Q: What are the target and the starting design?

A: The target is a bacterial uroporphyrinogen-III synthase: MNPSLNGLTVLVTRPEHQAGPLCQLIAQHDGYAIRCPALVIGEPQNWTPALAVLDRLDRYDLAIFTSANAVDRAMPLIQQRGGIPPRLEITAIGKATAQALARYGINPSVQPAQGFTSETLLALLRFQPEVVNSQAMVIVRGEGGRGLLAETLSARGAHVDHAEVYRRKQPTTDLSALLERWQRGQIGAVVVASGESLLNLFDMLGAAGQDYLRETPLIVVSGRIQHLAAAQGCRRILIAQEASDDAILTALLHLTTPFSSSVRYTT

The starting design is an 82-residue minibinder: MSEESKKLIEYYLDDFDEYAFGEYSFDDFFNEVRSDLSKEDMEEFKKRLKEILGPSYESLRERLKERGEEDALEFLESIKKS

Folding the sequences together gives this model.
């Protein structure tokens, strides 16, 4: 016997390209998924600083790539500017990053024999204070935190710039039609898989929508997100047993199971 | 630990959600963590990530293995031992 969502309408907030499998599972169990991405991964907020660095790449002694995505986003721009300068040394954090560089014909010239951590890189003779002092370096990465690698190299006397070539951002979707449906009681559950998506969703919904969300069953994938939702005033929180589409579906089915009055929400 | 350390750890814990990495891989995620966190902050991050994963650990490990995300798999296995 196949359990049924009995026409439950479910708001799915994960990025568009990852929503398909969950939406298909919901449809296969007689539910309706509405896609409302609360997070997109896109271009940096301002390309100008990164482009200024890439325009003057020949002024640097070393470029450090921290992710495969950073490689893929920076390399077309670098190629438009004549490619990697011959004197520029290249290093990568991790095997995936090094493999991404290899796809562009670039073999990193400074790498540890084993392990691709900041600690193993910083232990190399190439990165000791007497070598890096007064050198110009660029870290090619996404927008966000700044940490050990940059701070340590700067403390050792290097001049470190960042080329931030992607970011996580909140969509600017018009939610008018969604809010009208919600007001009429037509949204039966919401699924949120990250803390950032939860906070973005609250910000996107505005005051009236926030009240609707607080009263709507909310499926989350961890206790961390549950605590964040409770702090925002959500009253009907269910935690999926694990971070998987099947576990999310199981939690949704508990909302529509006969005699589900025994469902216990966490707060 | 410093306030900057706490904010950076929270940033990466929030960024971890496997459903939010549509634009880049778990390899990319963990390689950025490796570039940003000190040894002390890394141990705290691993401890808190272990708590968050709980029963999800094995399903994530198998998915990383199937997708060939070697950097992430190495990191995940290091969490099990800490």
């Amino acid at each position: 016997m196949n359990p049924s969502l009995n026409g439950l309408t479910v708001l799915v907030t994960r990025p568009e390209h990852q929503a398909g499998p969950l939406c298909q599972l919901i449809a296969q169990h007689d539910g309706y998924a509405i896609r409302c991405p609360a997070l997109v991964i896109g271009e940096p907020q301002n390309w100008t600083p990164a482009l200024a660095v890439l325009d003057r790449l020949d002024r640097y002694d070393l470029a450090i790539f921290t992710s495969a995505n950073a490689v893929d986003r920076a390399m077309p721009l670098i190629q438009q500017r004549g490619g990697i300068p011959p004197r520029l040394e290249i290093t990568a954090i991790g095997k995936a990053t090094a493999q991404a560089l290899a796809r562009y014909g670039i073999n990193p010239s400074v790498q540890p024999a084993q392990g691709f951590t900041s600690e193993t890189l910083l232990a190399l003779l190439r990165f000791q204070p007497e070598v890096v002092n007064s050198q110009a370096m660029v870290i090619v990465r996404g927008e966000g935190g700044r940490g050990l690698l940059a701070e340590t190299l700067s403390a050792r006397g290097a001049h470190v710039d960042h080329a931030e070539v992607y970011r996580r951002k909140q969509p600017t979707t018009d939610l008018s039609a969604l809010l009208e449906r919600w007001q009429r009681g037509q949204i039966g559950a919401v699924v949120v898989a990250s803390g950032e998506s939860l906070l973005n969703l609250f910000d996107m919904l505005g005051a009236a929508g926030q009240d609707y969300l607080r009263e709507t069953p909310l499926i989350v994938v961890s206790g961390r997100i549950q605590h964040l939702a409770a702090a925002q005033g959500c009253r009907r929180i269910l935690i999926a047993q694990e971070a998987s589409d099947d576990a999310i579906l199981t939690a949704l089915l508990h909302l529509t199971t006969p005699f589900s009055s025994s469902v216990r929400y966490t707060t | 630990m410093s306030e900057e350390s706490k904010k950076l750890i929270e940033y990466y814990l929030d960024d971890f959600d496997e459903y939010a990495f549509g634009e880049y891989s778990f390899d990319d995620f963990f390689n950025e963590v490796r570039s940003d966190l000190s040894k002390e902050d890394m141990e705290e991050f691993k401890k808190r990530l272990k708590e968050i994963l709980g029963p999800s650990y094995e399903s994530l490990r198998e998915r990383l293995k199937e997708r060939g995300e070697e950097d992430a798999l190495e990191f995940l296995e290091s969490i099990k031992k800490s």

All structures and outcomes here are computed, so any statement about binding reflects scored models rather than experiments.

Q: How does the binder sit?

A: Its first two helices and their connecting loop make most of the contacts. On helix 1, Glu10 and Asp14 form salt bridges with target Arg224, and Asp15 with target Arg168. Helix 2 runs past target Ile93, Ala96 and Arg141. This design is the first baseline.

Q: What happens with leucine in place of Phe21 and aspartate in place of Ser56?

A: The pair is expected to hurt. Phe21 only grazes target Gln18, while Ser56 hydrogen-bonds to the backbone of target Ala243. The mutant has no reliable pose, so neither mutation can be singled out, and both are dropped.

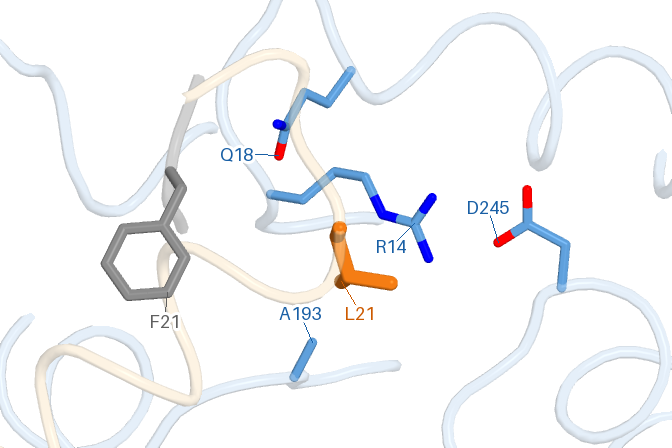
Leucine in place of Phe21, overlaid on the earlier pose near target Arg14 and Gln18, with the old side chain gray, the new one orange and target residues blue. Dashes in these pictures mark polar contacts in a single prediction; only those that persist from model to model count as bonds in the text.

Q: And lysine in place of Gly22?

A: The predicted effect is neutral. This loop position trades a backbone hydrogen bond to target His17 for packing against target Gln18. The binder shifts, with gains and losses elsewhere that may cancel. The baseline stands.

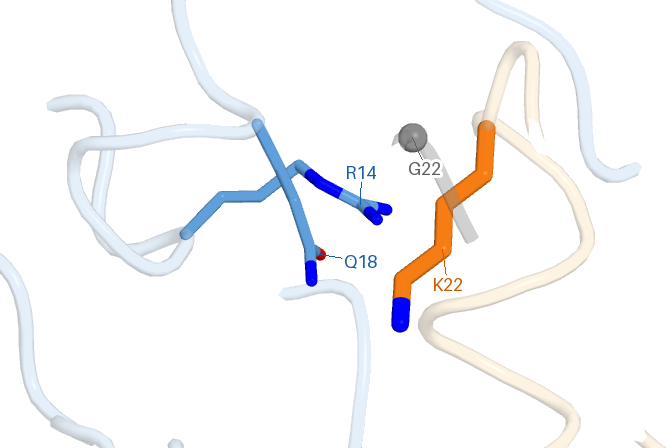
Lysine in place of Gly22 near target Arg14 and Gln18, with the old binder overlaid on the new pose.

Q: What about phenylalanine in place of Tyr19?

A: It ties with the baseline in silico. Tyr19, on helix 1, rests against target Arg14, whereas phenylalanine just brushes target Gln18 and Arg168. The hydroxyl seems dispensable, but removing it gains nothing, so tyrosine stays.

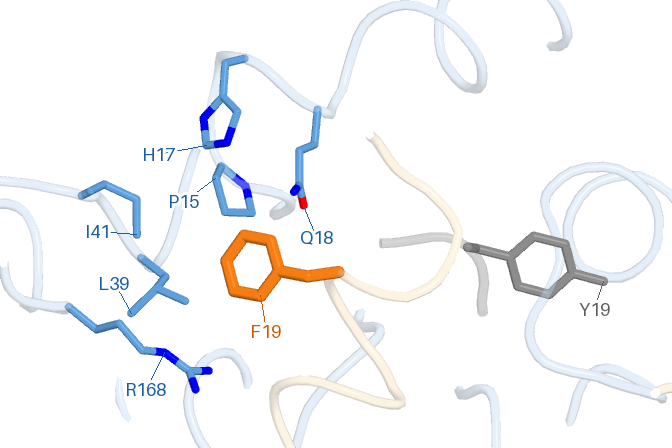
Phenylalanine in place of Tyr19 near target Gln18 and Arg168, with the old binder overlaid on the new pose.

Q: How does tyrosine in place of Asp14 fare, with glutamine in place of Glu74?

A: That mutant is inferior by the score and is set aside. Asp14 pairs with target Arg224 and hydrogen-bonds to the backbone of target Gly195 and Glu196, while Glu74 hardly reaches target Lys95. No dependable pose emerges. Replacing a small, well-connected acid with a bulky ring is the likelier cause, though the mutations are not separated.

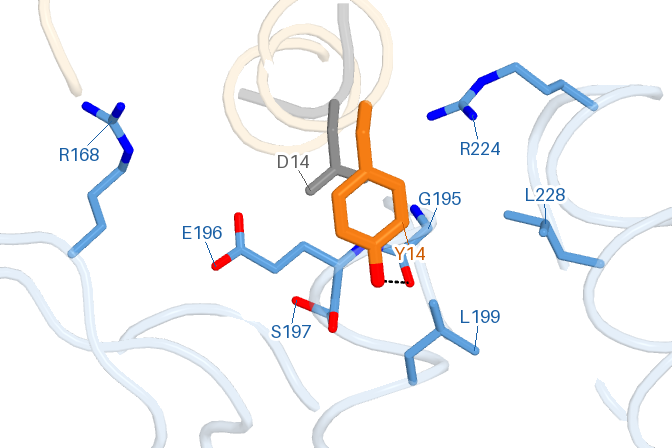
Tyrosine in place of Asp14, near target Gly195, Glu196 and Arg224.

Q: What of glutamate in place of Asp17, together with lysine in place of Gly22?

A: This combination outperforms the baseline in silico. Asp17 simply lies against target Ser194. One carbon longer, glutamate also reaches target Ile225, hydrogen-bonds to Ser222 and forms a salt bridge with Arg224. As the pose shifts, binder Lys22 meets target Arg14 and Gln18 and pairs with Asp245. Since lysine alone made no difference, glutamate probably drives the gain, perhaps with its help. Both enter the baseline.

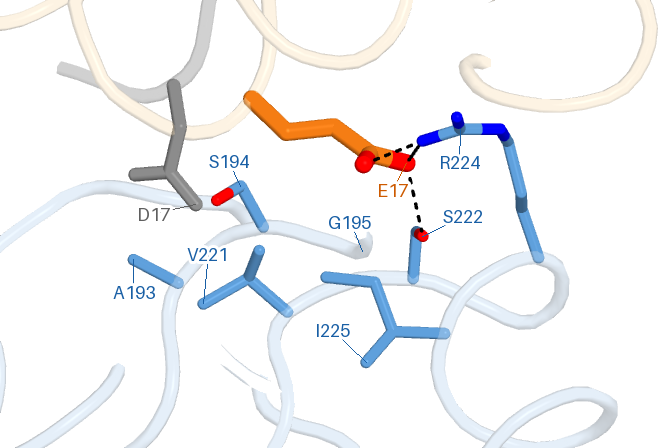
Glutamate in place of Asp17, near target Ser194, Ser222, Arg224 and Ile225.

Q: Then arginine in place of Lys22 and threonine in place of Glu23?

A: They are expected neither to help nor to hurt. Arginine stays against target Arg14 but lacks the bridge to Asp245, and threonine gives up Glu23's hydrogen bond to target His17. These loop contacts apparently count for little. Neither mutation is kept.

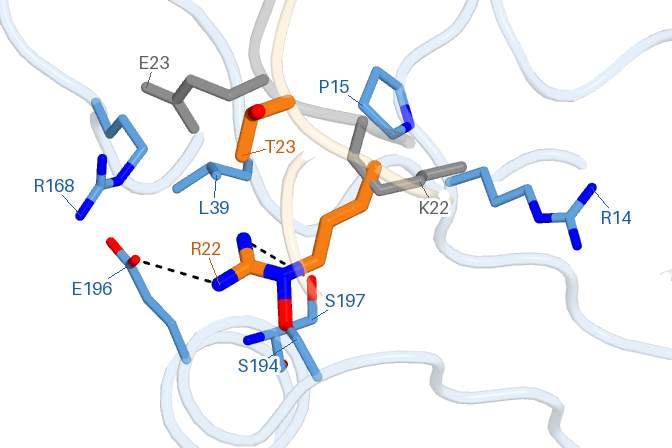
Arginine in place of Lys22 and threonine in place of Glu23 near target Arg14 and Pro15, with the old binder overlaid on the new pose.

Q: What does alanine in place of Phe21 do?

A: The predicted effect is strongly negative. In the current baseline, this helix 1 ring lies against target Ala243 and Ser244, and with alanine the model finds no convincing pose. The ring may seat the helix or support the binder's own fold, which would also fit the earlier result with leucine. Phe21 remains.

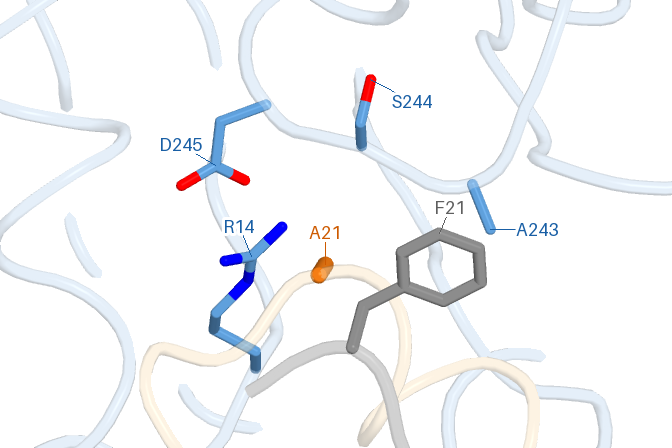
Alanine in place of Phe21, near target Ala243 and Ser244.

Q: And leucine in place of Asn31?

A: It is expected to help. Asn31, on helix 2, touches target Thr117, while leucine settles against target Ile93 and Phe116, greasy neighbors that plausibly suit it better than an amide. Binder Asp28 also gains a hydrogen bond to target Thr97. Leu31 joins the baseline.

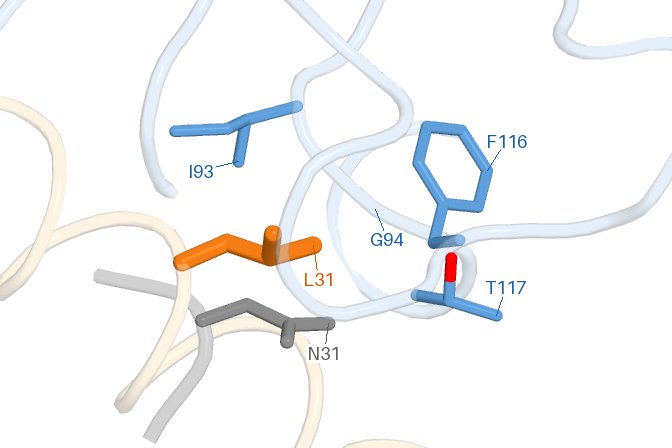
Leucine in place of Asn31, near target Ile93, Phe116 and Thr117.

Q: How about aspartate in place of Glu10?

A: The two are level by the score. Either acid forms the salt bridge with target Arg224, so length seems unimportant here. Glu10 is retained.

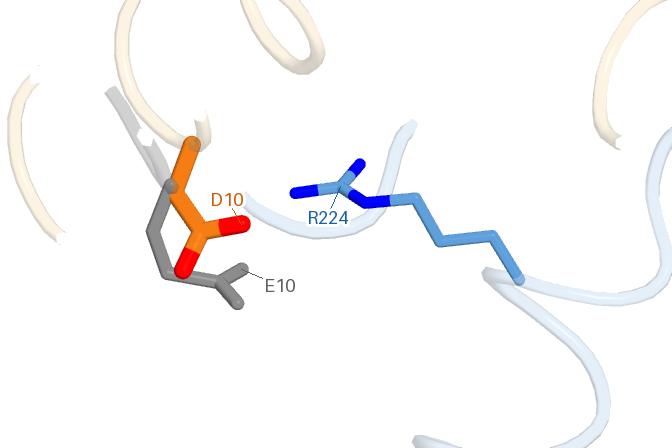
Aspartate in place of Glu10, beside target Arg224.

Q: And glutamate in place of Asp36?

A: Little change is predicted. At the end of helix 2, glutamate keeps the salt bridge with target Arg141, trades contact with Gly145 for Gly147, and adds backbone hydrogen bonds. Binder Asp14 loses its bond to target Glu196, possibly offsetting that. The baseline keeps Asp36.

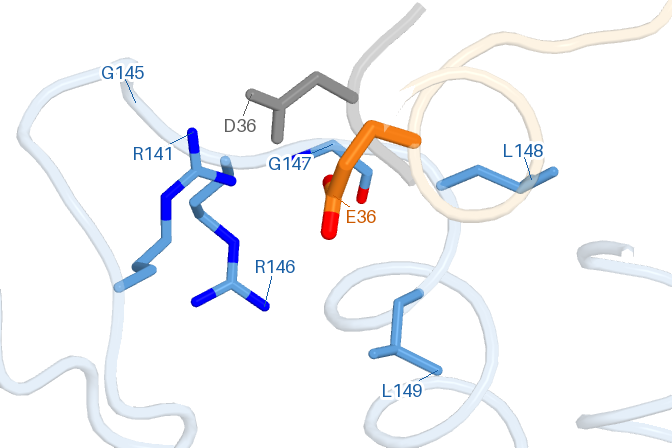
Glutamate in place of Asp36, near target Arg141, Gly147 and Leu148.

Q: What comes of aspartate in place of both Leu13 and Glu18?

A: The mutant underperforms badly in silico and is discarded. On helix 1, Leu13 leans on target Arg224, while Glu18 contacts target Pro15 and Leu39 and hydrogen-bonds to Ser194 and Ser197. No trustworthy pose remains. Aspartate offers less packing and reach, and favors helices less, but either mutation could be responsible.

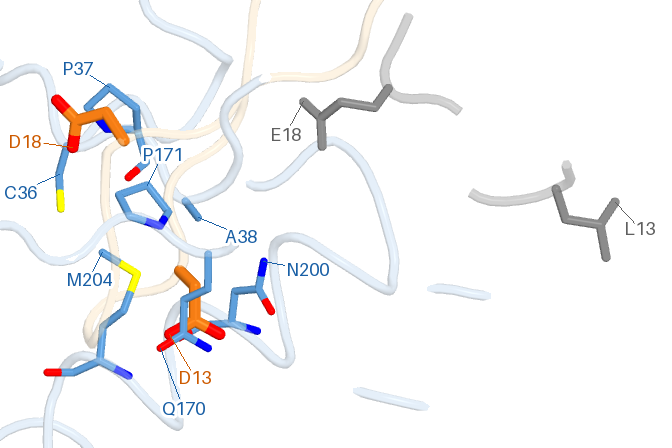
Aspartates in place of Glu18 and Leu13, overlaid on the earlier pose, with target Pro37, Gln170 and Asn200 drawn.

Q: What about leucine in place of Ser35 and tyrosine in place of Leu37?

A: The pair is far inferior by the score. Ser35 touches target Leu149 and makes backbone hydrogen bonds with it and Leu148. Leucine loses the Leu148 bond but adds packing on target Ile93, Ser118 and Leu122. Binder position 37, in a loop, only skims target Leu148 either way. The contacts don't explain so large a drop, and neither mutation is adopted.

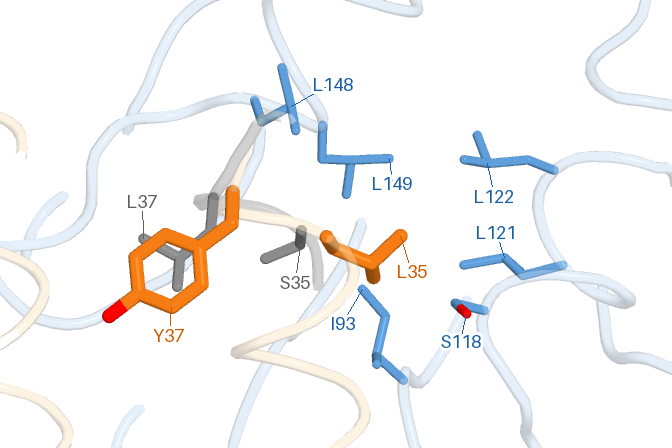
Leucine in place of Ser35 and tyrosine in place of Leu37, near target Ile93, Leu122, Leu148 and Leu149.

Q: And tyrosine in place of Glu32?

A: The predicted effect is positive. Glu32, on helix 2, makes only glancing contacts, whereas tyrosine packs against target Thr66 and Ile93 and hydrogen-bonds to Arg141. A ring with a polar tip seems to suit this mixed surface. Binder Tyr11 and Tyr12 also gain contact with target Gly145, although binder Asp36 loses its bridge to Arg141. Tyr32 is carried forward.

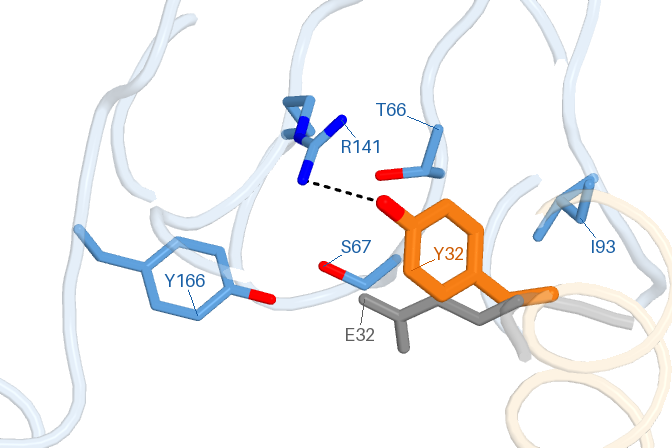
Tyrosine in place of Glu32, near target Thr66, Ile93 and Arg141.

Q: How does aspartate in place of Glu10 fare alongside tyrosine in place of Asp27?

A: Together they are expected to hurt. Asp10 preserves the bridge to target Arg224, and position 27, on helix 2, has no lasting target contact before or after. Asp10 was neutral earlier, so suspicion falls on tyrosine, though the contacts offer no reason. The baseline is unchanged.

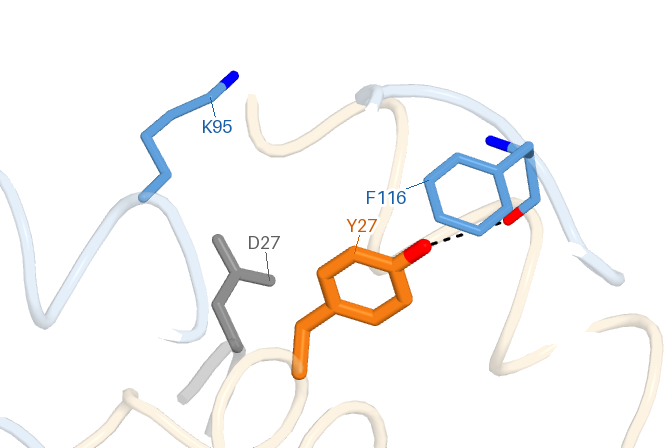
Tyrosine in place of Asp27, near target Lys95 and Phe116.

Q: And lysine in place of Arg34?

A: It performs about the same in silico. Both helix 2 side chains hydrogen-bond to the backbone of target Gln114, and lysine's added contact with Thr117 brings no evident benefit. Arg34 stays.

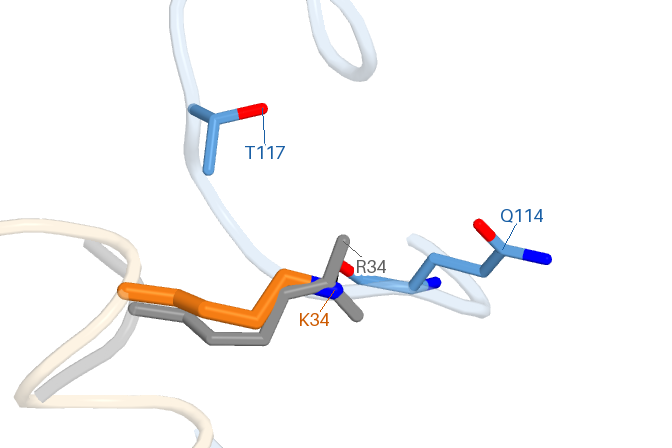
Lysine in place of Arg34, near target Gln114 and Thr117.

Q: Which design comes out best?

A: The one combining Glu17, Lys22, Leu31 and Tyr32, which is far superior to the start by the score and has a confidently predicted interface.

Its sequence is: MSEESKKLIEYYLDDFEEYAFKEYSFDDFFLYVRSDLSKEDMEEFKKRLKEILGPSYESLRERLKERGEEDALEFLESIKKS

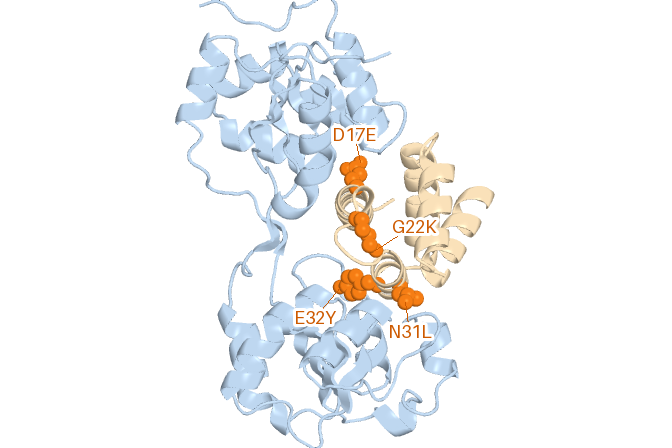
The whole final complex, with the target pale blue, the binder pale orange and side chains that differ from the start as orange spheres.

Q: What does this target want from a binder?

A: On helix 1, the predictions favor acids facing target Arg224: either length at binder position 10, aspartate at 14 and the longer glutamate at 17. They favor keeping Phe21 against target Ala243 and, less certainly, Leu13 and Glu18, the latter bonding to target Ser194 and Ser197. On helix 2, they favor leucine at 31 and tyrosine at 32 around target Ile93, with the tyrosine reaching Arg141. Binder positions 19, 22, 23, 34 and 36 tolerate the substitutions tried.

The predictions most clearly disfavor stripping away the ring of Phe21. Paired mutations also caution against tyrosine at 14 or 27, aspartates at 13 and 18, and added bulk at 35 and 37, even where it makes more contact.